The target is a DNA-binding MarR family transcriptional regulator from Novosphingobium, and the binder is a 66-residue minibinder.

Target sequence, possibly one domain of the protein: MHDRSLEVRVWVAALSFQSEFYVRLNRALMRECGLTLAKYDFLAQIYGVDDGLTLGELTRKLKVTGGNVTGLGKRLVADGLVTREASPTDRRSFIARITQKGSEAFEAARAYHDSLVDDWLGESVPEGNLETTLASLEMLRTALGRKGKANGK

Starting binder sequence: QDLFSDDDEGTMAYLVYLMRKYLRKAEEAAEQGNNPDAIRYLRKYQKVFDAFRGFGGPDVLAELGF

The two are predicted to dock like this:
Amino acid sequence: MHDRSLEVRVWVAALSFQSEFYVRLNRALMRECGLTLAKYDFLAQIYGVDDGLTLGELTRKLKVTGGNVTGLGKRLVADGLVTREASPTDRRSFIARITQKGSEAFEAARAYHDSLVDDWLGESVPEGNLETTLASLEMLRTALGRKGKANGK
Amino acid sequence: QDLFSDDDEGTMAYLVYLMRKYLRKAEEAAEQGNNPDAIRYLRKYQKVFDAFRGFGGPDVLAELGF
Repeated sequence: MHDRSLEVRVWVAALSFQSEFYVRLNRALMRECGLTLAKYDFLAQIYGVDDGLTLGELTRKLKVTGGNVTGLGKRLVADGLVTREASPTDRRSFIARITQKGSEAFEAARAYHDSLVDDWLGESVPEGNLETTLASLEMLRTALGRKGKANGK
Repeated sequence: QDLFSDDDEGTMAYLVYLMRKYLRKAEEAAEQGNNPDAIRYLRKYQKVFDAFRGFGGPDVLAELGF
């Protein structure tokens, strides 16, 4: 007998994991590094990018709204971690570049961020269970893609 | 020194509260076999999570209808 709620319970479980992982990671980065995860992700995109990125490019890469990127950018400028300048080729576009202070903050945060991911997933969950979970999630994603093609949407 | 305003910290804490609340309600509904309610709460969760993930300031509460 198939559990009628199983599919929805799987969906809830996946989102619950995503939520707790993001919330805990955000809190840890705030406490230890003074960065929200949103600020961390913004810095990660422009770190090591000599010419910087436009706010439009950041919107696409971070998959958040343009309003969110503008707000994050202003806060990071106020923190001294980013500069924002008009594009020399299009004055309506702004380019975000990381500062030296921003690079140092990001590098410290990245080391800590990576250690948390390893601790929470790598040490606490057997590798075989992680592989099985990944395969199951990939199977679910593939099934959704087949439904989309079949429906023509 | 102060990387976060009190308004920002309060706003993020409220978003986390809402995310946890909606997920708890979705889980409870799903366990009772009430899939329509579970899905409705999941949609509420997702809207709040998107705001949390891209947090740009307290104006996000107005965008969510608070």

The structures and the binding outcomes described here are all computational estimates derived from predicted interfaces; none has been measured.

Trial 1 applies E27I+G57L to the starting design, which serves as the first incumbent. In the binder, E27 lies on helix 1 and only grazes the target's V12, while G57 lies in the loop after helix 2 and makes slight contact with the target's R75. In comparison to the incumbent, the binder carrying E27I+G57L shows a large predicted loss of affinity for the target, and the incumbent stays. The model gives no trustworthy placement for either new side chain, so the contacts cannot explain the result or divide the blame between the two mutations.

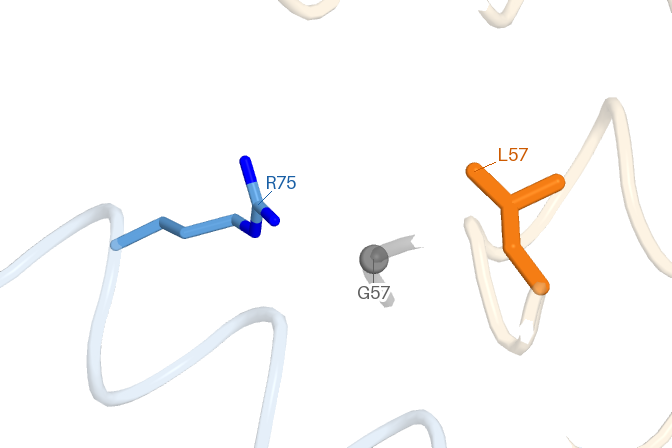
G57L in orange over the old glycine in gray, with the variant laid onto the earlier design's pose and the target's R75 in blue. Each close-up shows one of several predicted models, with close polar atoms joined by dashes; the discussion ignores those that don't recur across predictions.

Trial 2 applies D8E+F49I. Binder D8, on helix 1, forms a salt bridge with the target's R75; binder F49, on helix 2, lies against the target's Q18 and Y22. Swapped into the incumbent, the D8E+F49I change is predicted to impair binding to the target, and it is not kept. E8 still pairs with R75 and adds K39, but I49 makes only marginal contact with Y22, and binder R53 loses a hydrogen bond to the backbone of K63. The smaller, non-aromatic side chain at 49 probably contributes, though the pair was not separated.

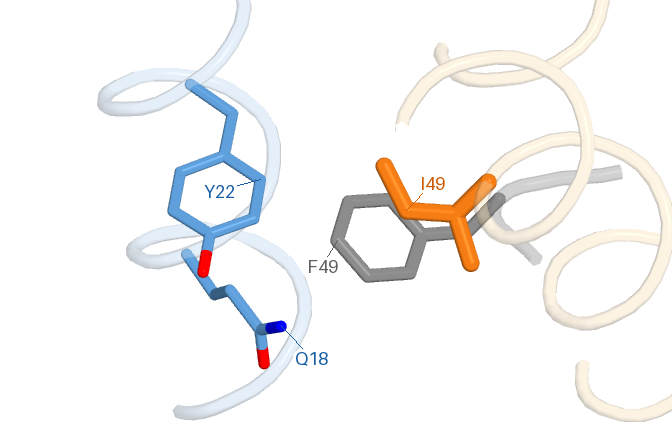
F49I beside the target's Q18 and Y22.

Trial 3 is L42I. Binder L42, on helix 2, packs against the target's W11, V12 and L15. The binder bearing L42I outperforms the incumbent by a wide margin in the predictions, and becomes the new incumbent. I42 meets the same three residues, and binder Y45 gains a hydrogen bond to the target's S19. Isoleucine keeps the greasy character this patch calls for, but its contacts are so similar to leucine's that they do not account for the size of the gain.

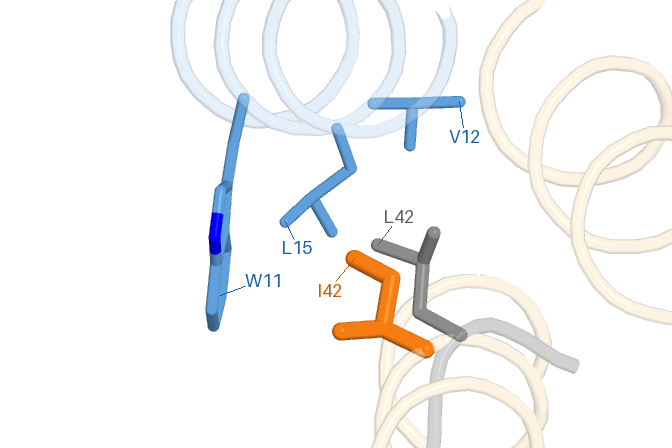
L42I against the target's W11, V12 and L15.

Trial 4 is E9V. Binder E9, on helix 1, just brushes the target's M30. The affinity of the E9V variant, set against the incumbent, comes out even in the predictions, so the incumbent is retained. V9 has no lasting contact with the target, and Y45 loses its hydrogen bond to S19. Since E9 contributes little contact in this design, there is probably little to lose by removing its charge.

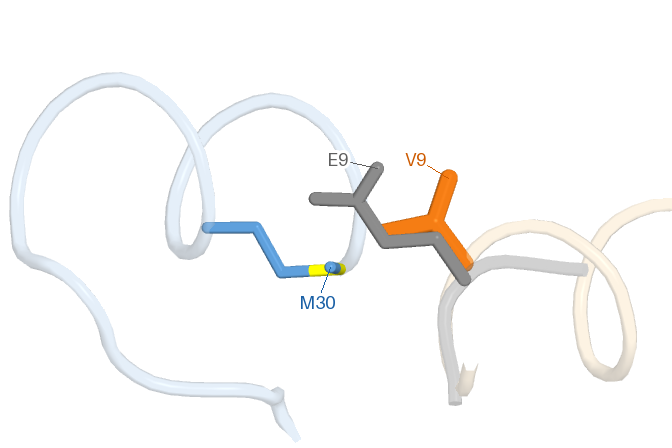
E9V near the target's M30.

Trial 5 is A30D. Binder A30, near the end of helix 1, sits against the target's V8 and R9. In comparison to the incumbent, the binder carrying A30D shows a predicted loss of affinity for the target and is set aside. D30 does form a salt bridge with the target's R4 and a hydrogen bond to the backbone of S5, but binder A26 no longer packs on V12, nor N35 on V8. A likely reading is that a charged group beside nonpolar V8 costs more than the new polar contacts return.

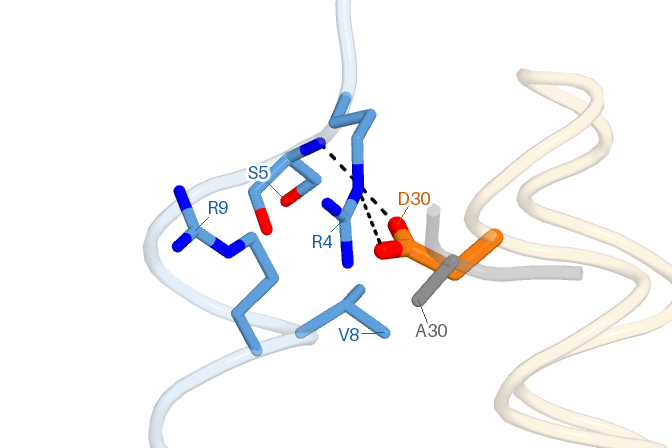
A30D among the target's R4, S5, V8 and R9.

Trial 6 is R20L. Binder R20, midway along helix 1, forms a salt bridge with the target's E20. Swapped into the incumbent, the R20L change is predicted to impair binding to the target, and the incumbent stands. L20 finds no stable partner on the target, and A30 also loses its packing on R9. The simplest inference is that an uncharged leucine cannot replace the attraction between arginine and the acidic E20.

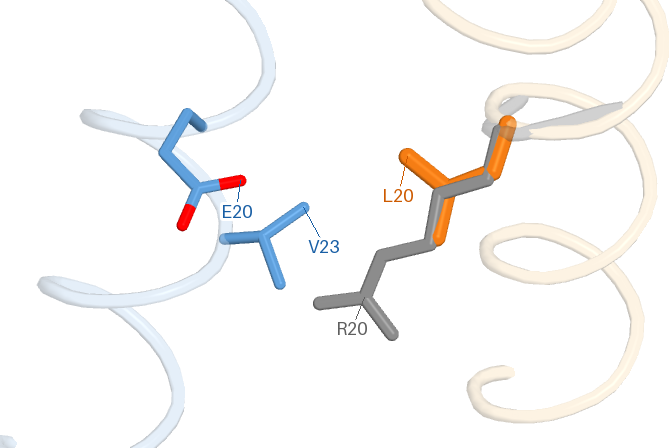
R20L near the target's E20 and V23.

Trial 7 is F4L. Binder F4, in the N-terminal loop, covers part of the target's M30 and T36. The binder bearing F4L performs like the incumbent in the predictions and is not carried forward. L4 gives up both of those contacts and only skims K39. The lost packing would suggest a penalty, so the contacts do not explain the even result; perhaps F4 adds little to binding here despite its size.

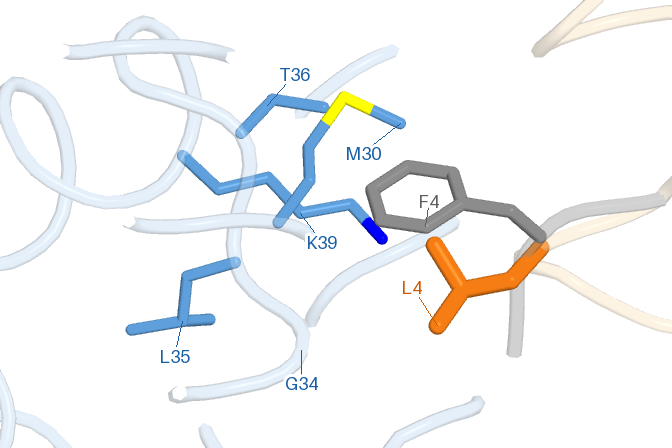
F4L near the target's M30, G34, L35, T36 and K39.

Trial 8 is A26V. Binder A26, on helix 1, rests on the target's V12. The affinity of the A26V variant, set against the incumbent, comes out far behind in the predictions, and the mutation is dropped. V26 still meets V12, but contacts around it disappear: A30 with R9, N35 with V8, and I42 with V12. The bulkier side chain may leave too little room for its neighbors to stay close to the target.

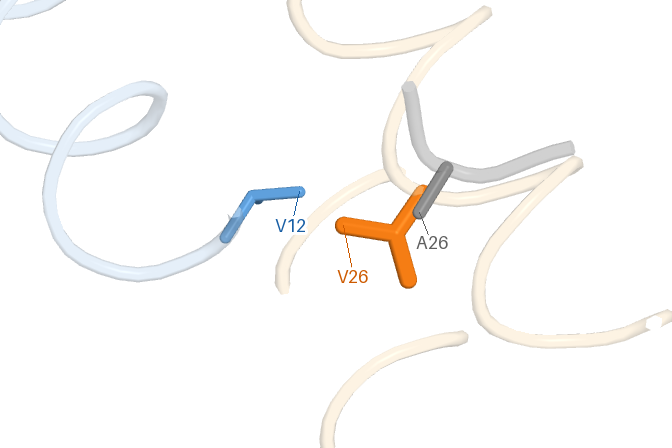
A26V against the target's V12.

Trial 9 is E27M+G56S. Binder E27 still only grazes the target's V12; binder G56, in the loop after helix 2, makes a hydrogen bond to R75 through its backbone. In comparison to the incumbent, the binder carrying E27M+G56S shows a predicted gain in affinity for the target and takes over as the incumbent. M27 now packs on R9, V12 and A13, while S56 keeps the backbone hydrogen bond and adds packing on N68 and G71. Replacing a charge with a long nonpolar side chain plausibly suits V12 and A13, but this trial cannot say how much each mutation contributes.

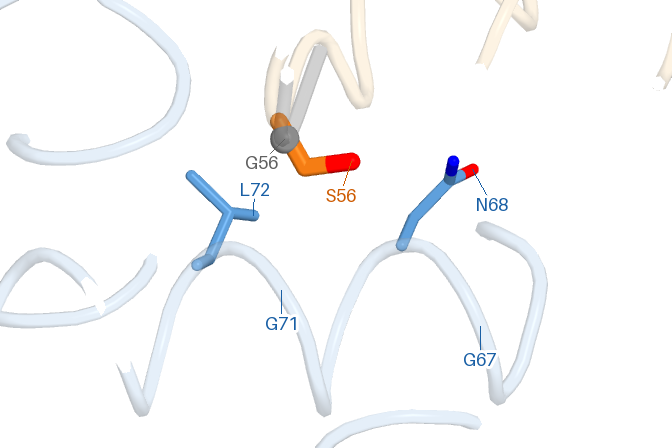
G56S beside the target's G67, N68, G71 and L72.

Trial 10 is L3Y. Binder L3, in the N-terminal loop, lies against the target's G34. Swapped into the incumbent, the L3Y change is predicted to boost binding to the target, and the variant becomes the new incumbent. Y3 packs across G34, L35, D79, L81 and K101, and its backbone forms hydrogen bonds with G34 and K39. Binder E9 now packs on M30, whereas F4 loses L35 and T36, and M12 loses T36. The broad aromatic side chain probably pays off by covering more of the target than leucine can.

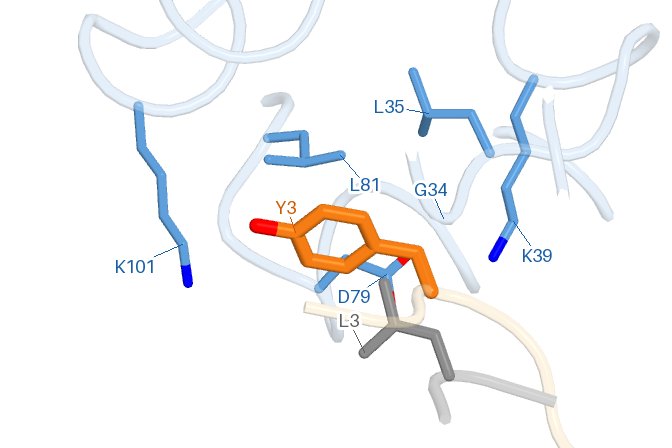
L3Y among the target's G34, L35, K39, D79, L81 and K101.

Trial 11 is G33F+R53D. Binder G33, in the loop between the helices, lightly touches the target's S5. Binder R53, on helix 2, packs on Y22, and its side chain hydrogen-bonds to the backbone of L62 and K63. The binder bearing G33F+R53D underperforms the incumbent by a wide margin in the predictions, and the incumbent is unchanged. Neither new residue has a reliable modelled position. Exchanging a long, positive side chain for a short, negative one probably forfeits R53's contacts, but G33F may be just as damaging.

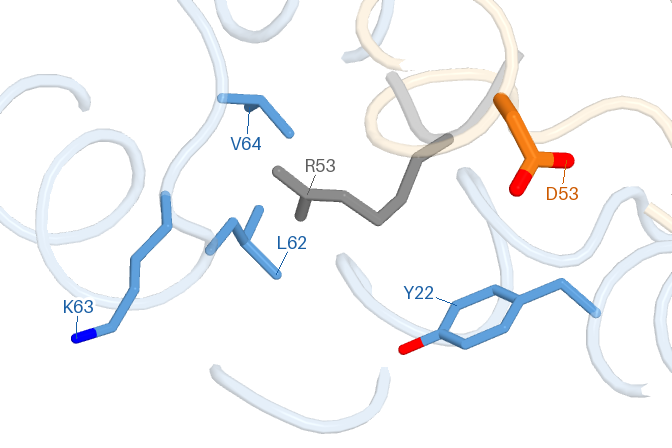
R53D with the variant laid onto the earlier design's pose, near the target's Y22, L62, K63 and V64.

Trial 12 is S56A. Binder S56, introduced in trial 9, packs on the target's N68 and G71 and hydrogen-bonds to R75 through its backbone. The affinity of the S56A variant, set against the incumbent, comes out far behind in the predictions, and S56 is retained. A56 has no steady contact, and the whole binder shifts: D6 reaches T36 and R75, while Y3 loses its contacts with G34 and L35. Losing one small polar group hardly seems enough to explain so large a drop; the shift in pose probably matters more, though its cause is unclear.

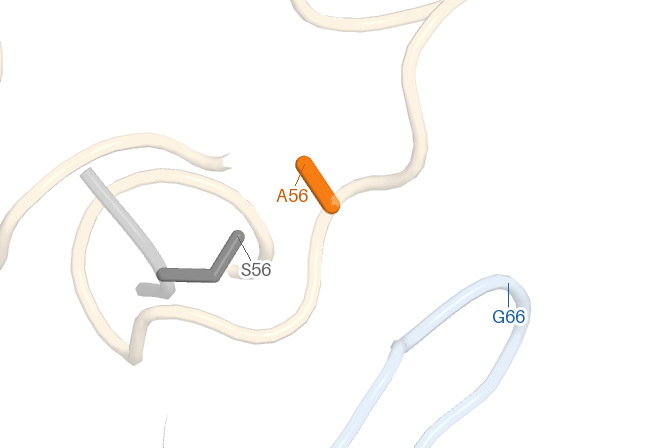
S56A with the old binder laid onto the new pose, near the target's G66.

Trial 13 is F49Y. Binder F49, on helix 2, packs on the target's Y22. In comparison to the incumbent, the binder carrying F49Y shows no predicted change in affinity for the target, and F49 remains. Y49 packs on Y22 as before, and M12 regains contact with T36. Both side chains are aromatic and of similar size, which probably explains why the exchange is neutral.

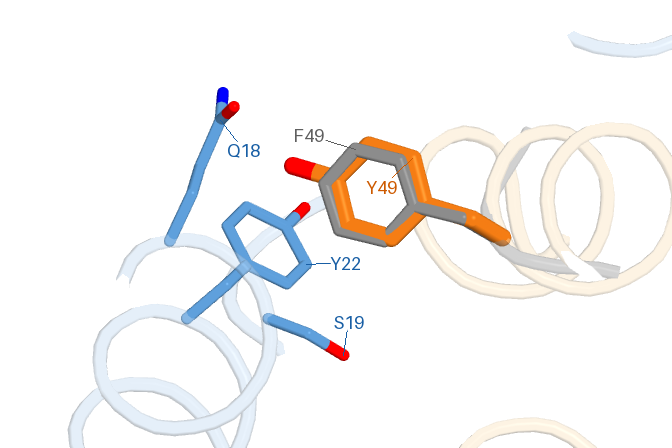
F49Y near the target's Q18, S19 and Y22.

Trial 14 is M19Q. Binder M19, on helix 1, makes glancing contact with the target's S19 and V23. Swapped into the incumbent, the M19Q change is not predicted to alter binding to the target, and it is not adopted. Q19 forms a hydrogen bond to S19, but Y45 loses its own bond to that same residue. One polar contact seems to replace another, with no net benefit.

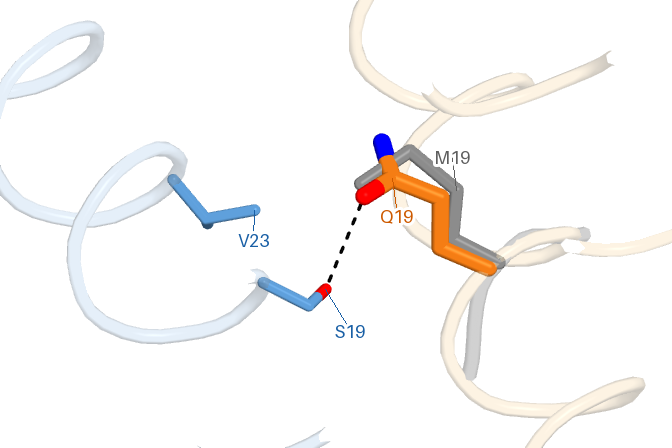
M19Q beside the target's S19 and V23.

Trial 15 is F55M. Binder F55, in the loop after helix 2, skirts the target's A38, L72 and R75. The binder bearing F55M performs like the incumbent in the predictions, and the incumbent stays. M55 still touches A38 and L72 lightly, while small gains and losses at M12, F52 and S56 roughly offset one another. Both side chains are nonpolar and neither is firmly engaged, so little probably depends on the choice.

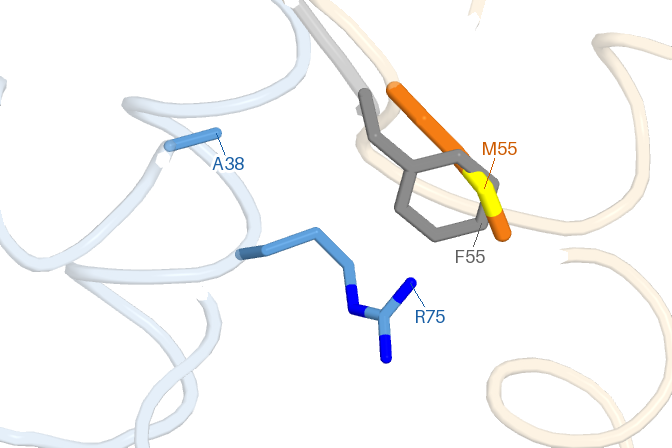
F55M near the target's A38 and R75.

Trial 16 is M27K+F55Q. Binder M27 packs on the target's R9, V12 and A13; binder F55 has the same light contacts as before. The affinity of the M27K+F55Q variant, set against the incumbent, comes out behind in the predictions, and neither mutation is kept. Q55 gains a hydrogen bond to T36 and packs on T36 and A38, but K27 only grazes V12, and D8 loses its salt bridge with R75. Lysine's positive charge probably sits poorly near R9 and the nonpolar V12, although F55Q may share the blame.

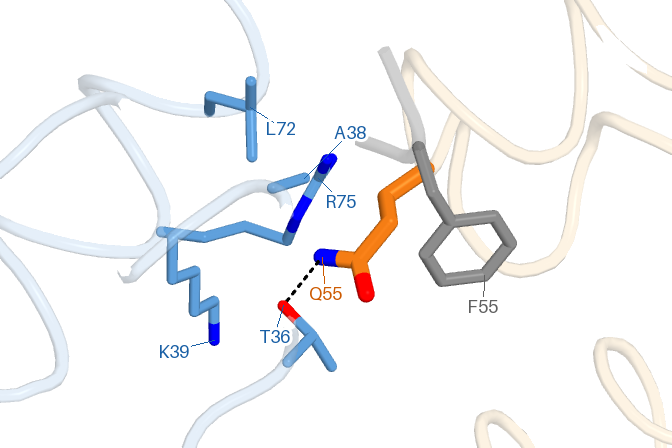
F55Q among the target's T36, A38, K39, L72 and R75.

Trial 17 is A26F, a second mutation of the alanine that rests on the target's V12. In comparison to the incumbent, the binder carrying A26F shows a predicted loss of affinity for the target, and A26 is kept. F26 packs on both W11 and V12, yet M27 loses R9 and A13, and N35 loses V8. As with A26V, added bulk appears to displace neighboring contacts, though size alone does not explain why the smaller valine fares worse in its trial.

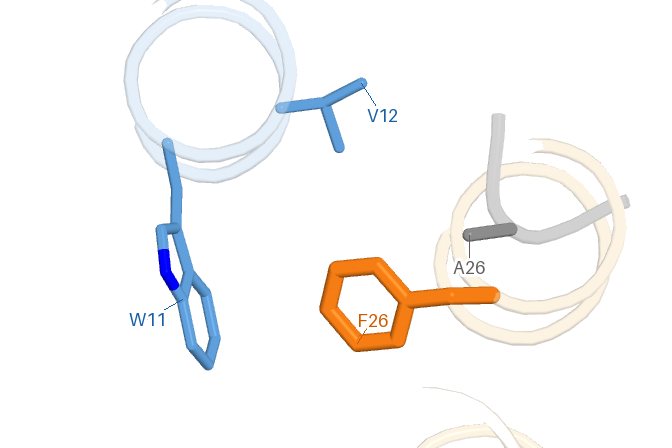
A26F against the target's W11 and V12.

Trial 18 is F4E+N35H. Binder F4 packs on the target's M30 and G34; binder N35, at the start of helix 2, packs on V8, and its side chain hydrogen-bonds to the backbone of R4. Swapped into the incumbent, the F4E+N35H change is predicted to impair binding to the target, and the incumbent holds. E4 gains a salt bridge with R75, and H35 packs on R4, S5 and V8, but N35's hydrogen bond is gone and Y3 loses its contacts with G34 and L35. The lost contacts probably outweigh the new ones, without showing which mutation is responsible.

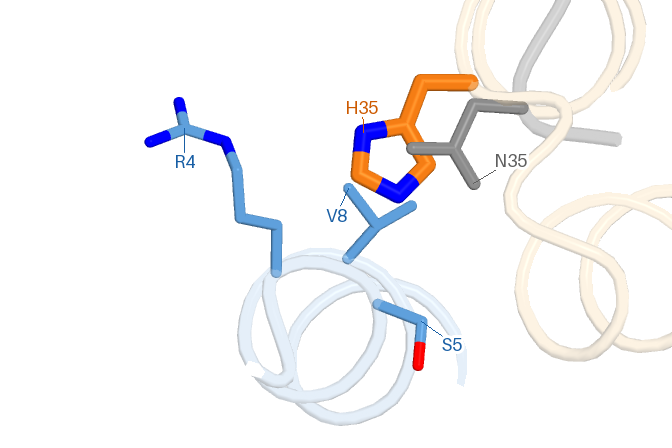
N35H beside the target's R4, S5 and V8.

The best design overall is therefore the incumbent set in trial 10, which carries L3Y, E27M, L42I and G56S and is predicted to bind far better than the starting design.

Final binder sequence: QDYFSDDDEGTMAYLVYLMRKYLRKAMEAAEQGNNPDAIRYIRKYQKVFDAFRGFSGPDVLAELGF

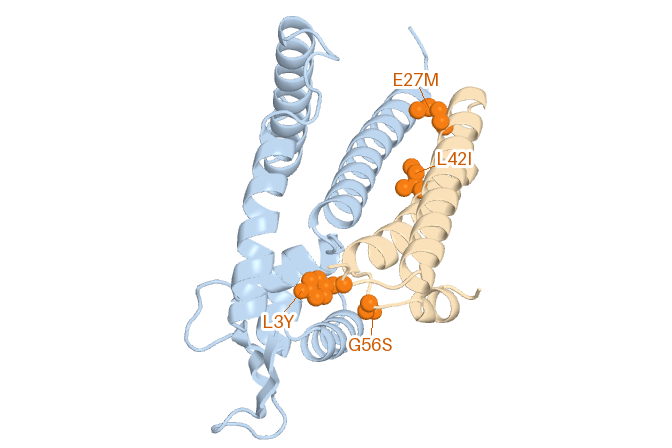
The whole final complex, with the target in pale blue, the binder in pale orange and the side chains that differ from the start as orange spheres.

Taken together, the predictions favor a binder that presents nonpolar side chains to the target's W11, V12 and L15. Position 42 does best with isoleucine, and position 27 appears to suit methionine better than a charged residue, although both of its informative trials involved a second mutation. Position 26 should stay small, since both larger replacements lose predicted affinity, and position 30 favors alanine over aspartate. At the edges, charge and polarity matter more: arginine at 20 answers the target's E20, and R53 and N35 are worth keeping for their hydrogen bonds to the target's backbone, with the caution that neither was tested alone. In the loops, tyrosine at 3 gives broad cover around G34 and L81, and serine at 56 is clearly preferred to alanine in the final context. Position 49 accepts either aromatic residue tried, while 19 and 55 tolerate the single changes tested, as did 4 and 9 in an earlier incumbent. The main things to avoid are extra bulk at 26, a negative charge at 30, the loss of R20's charge, and any assumption that a new salt bridge or hydrogen bond will repay the packing it disturbs.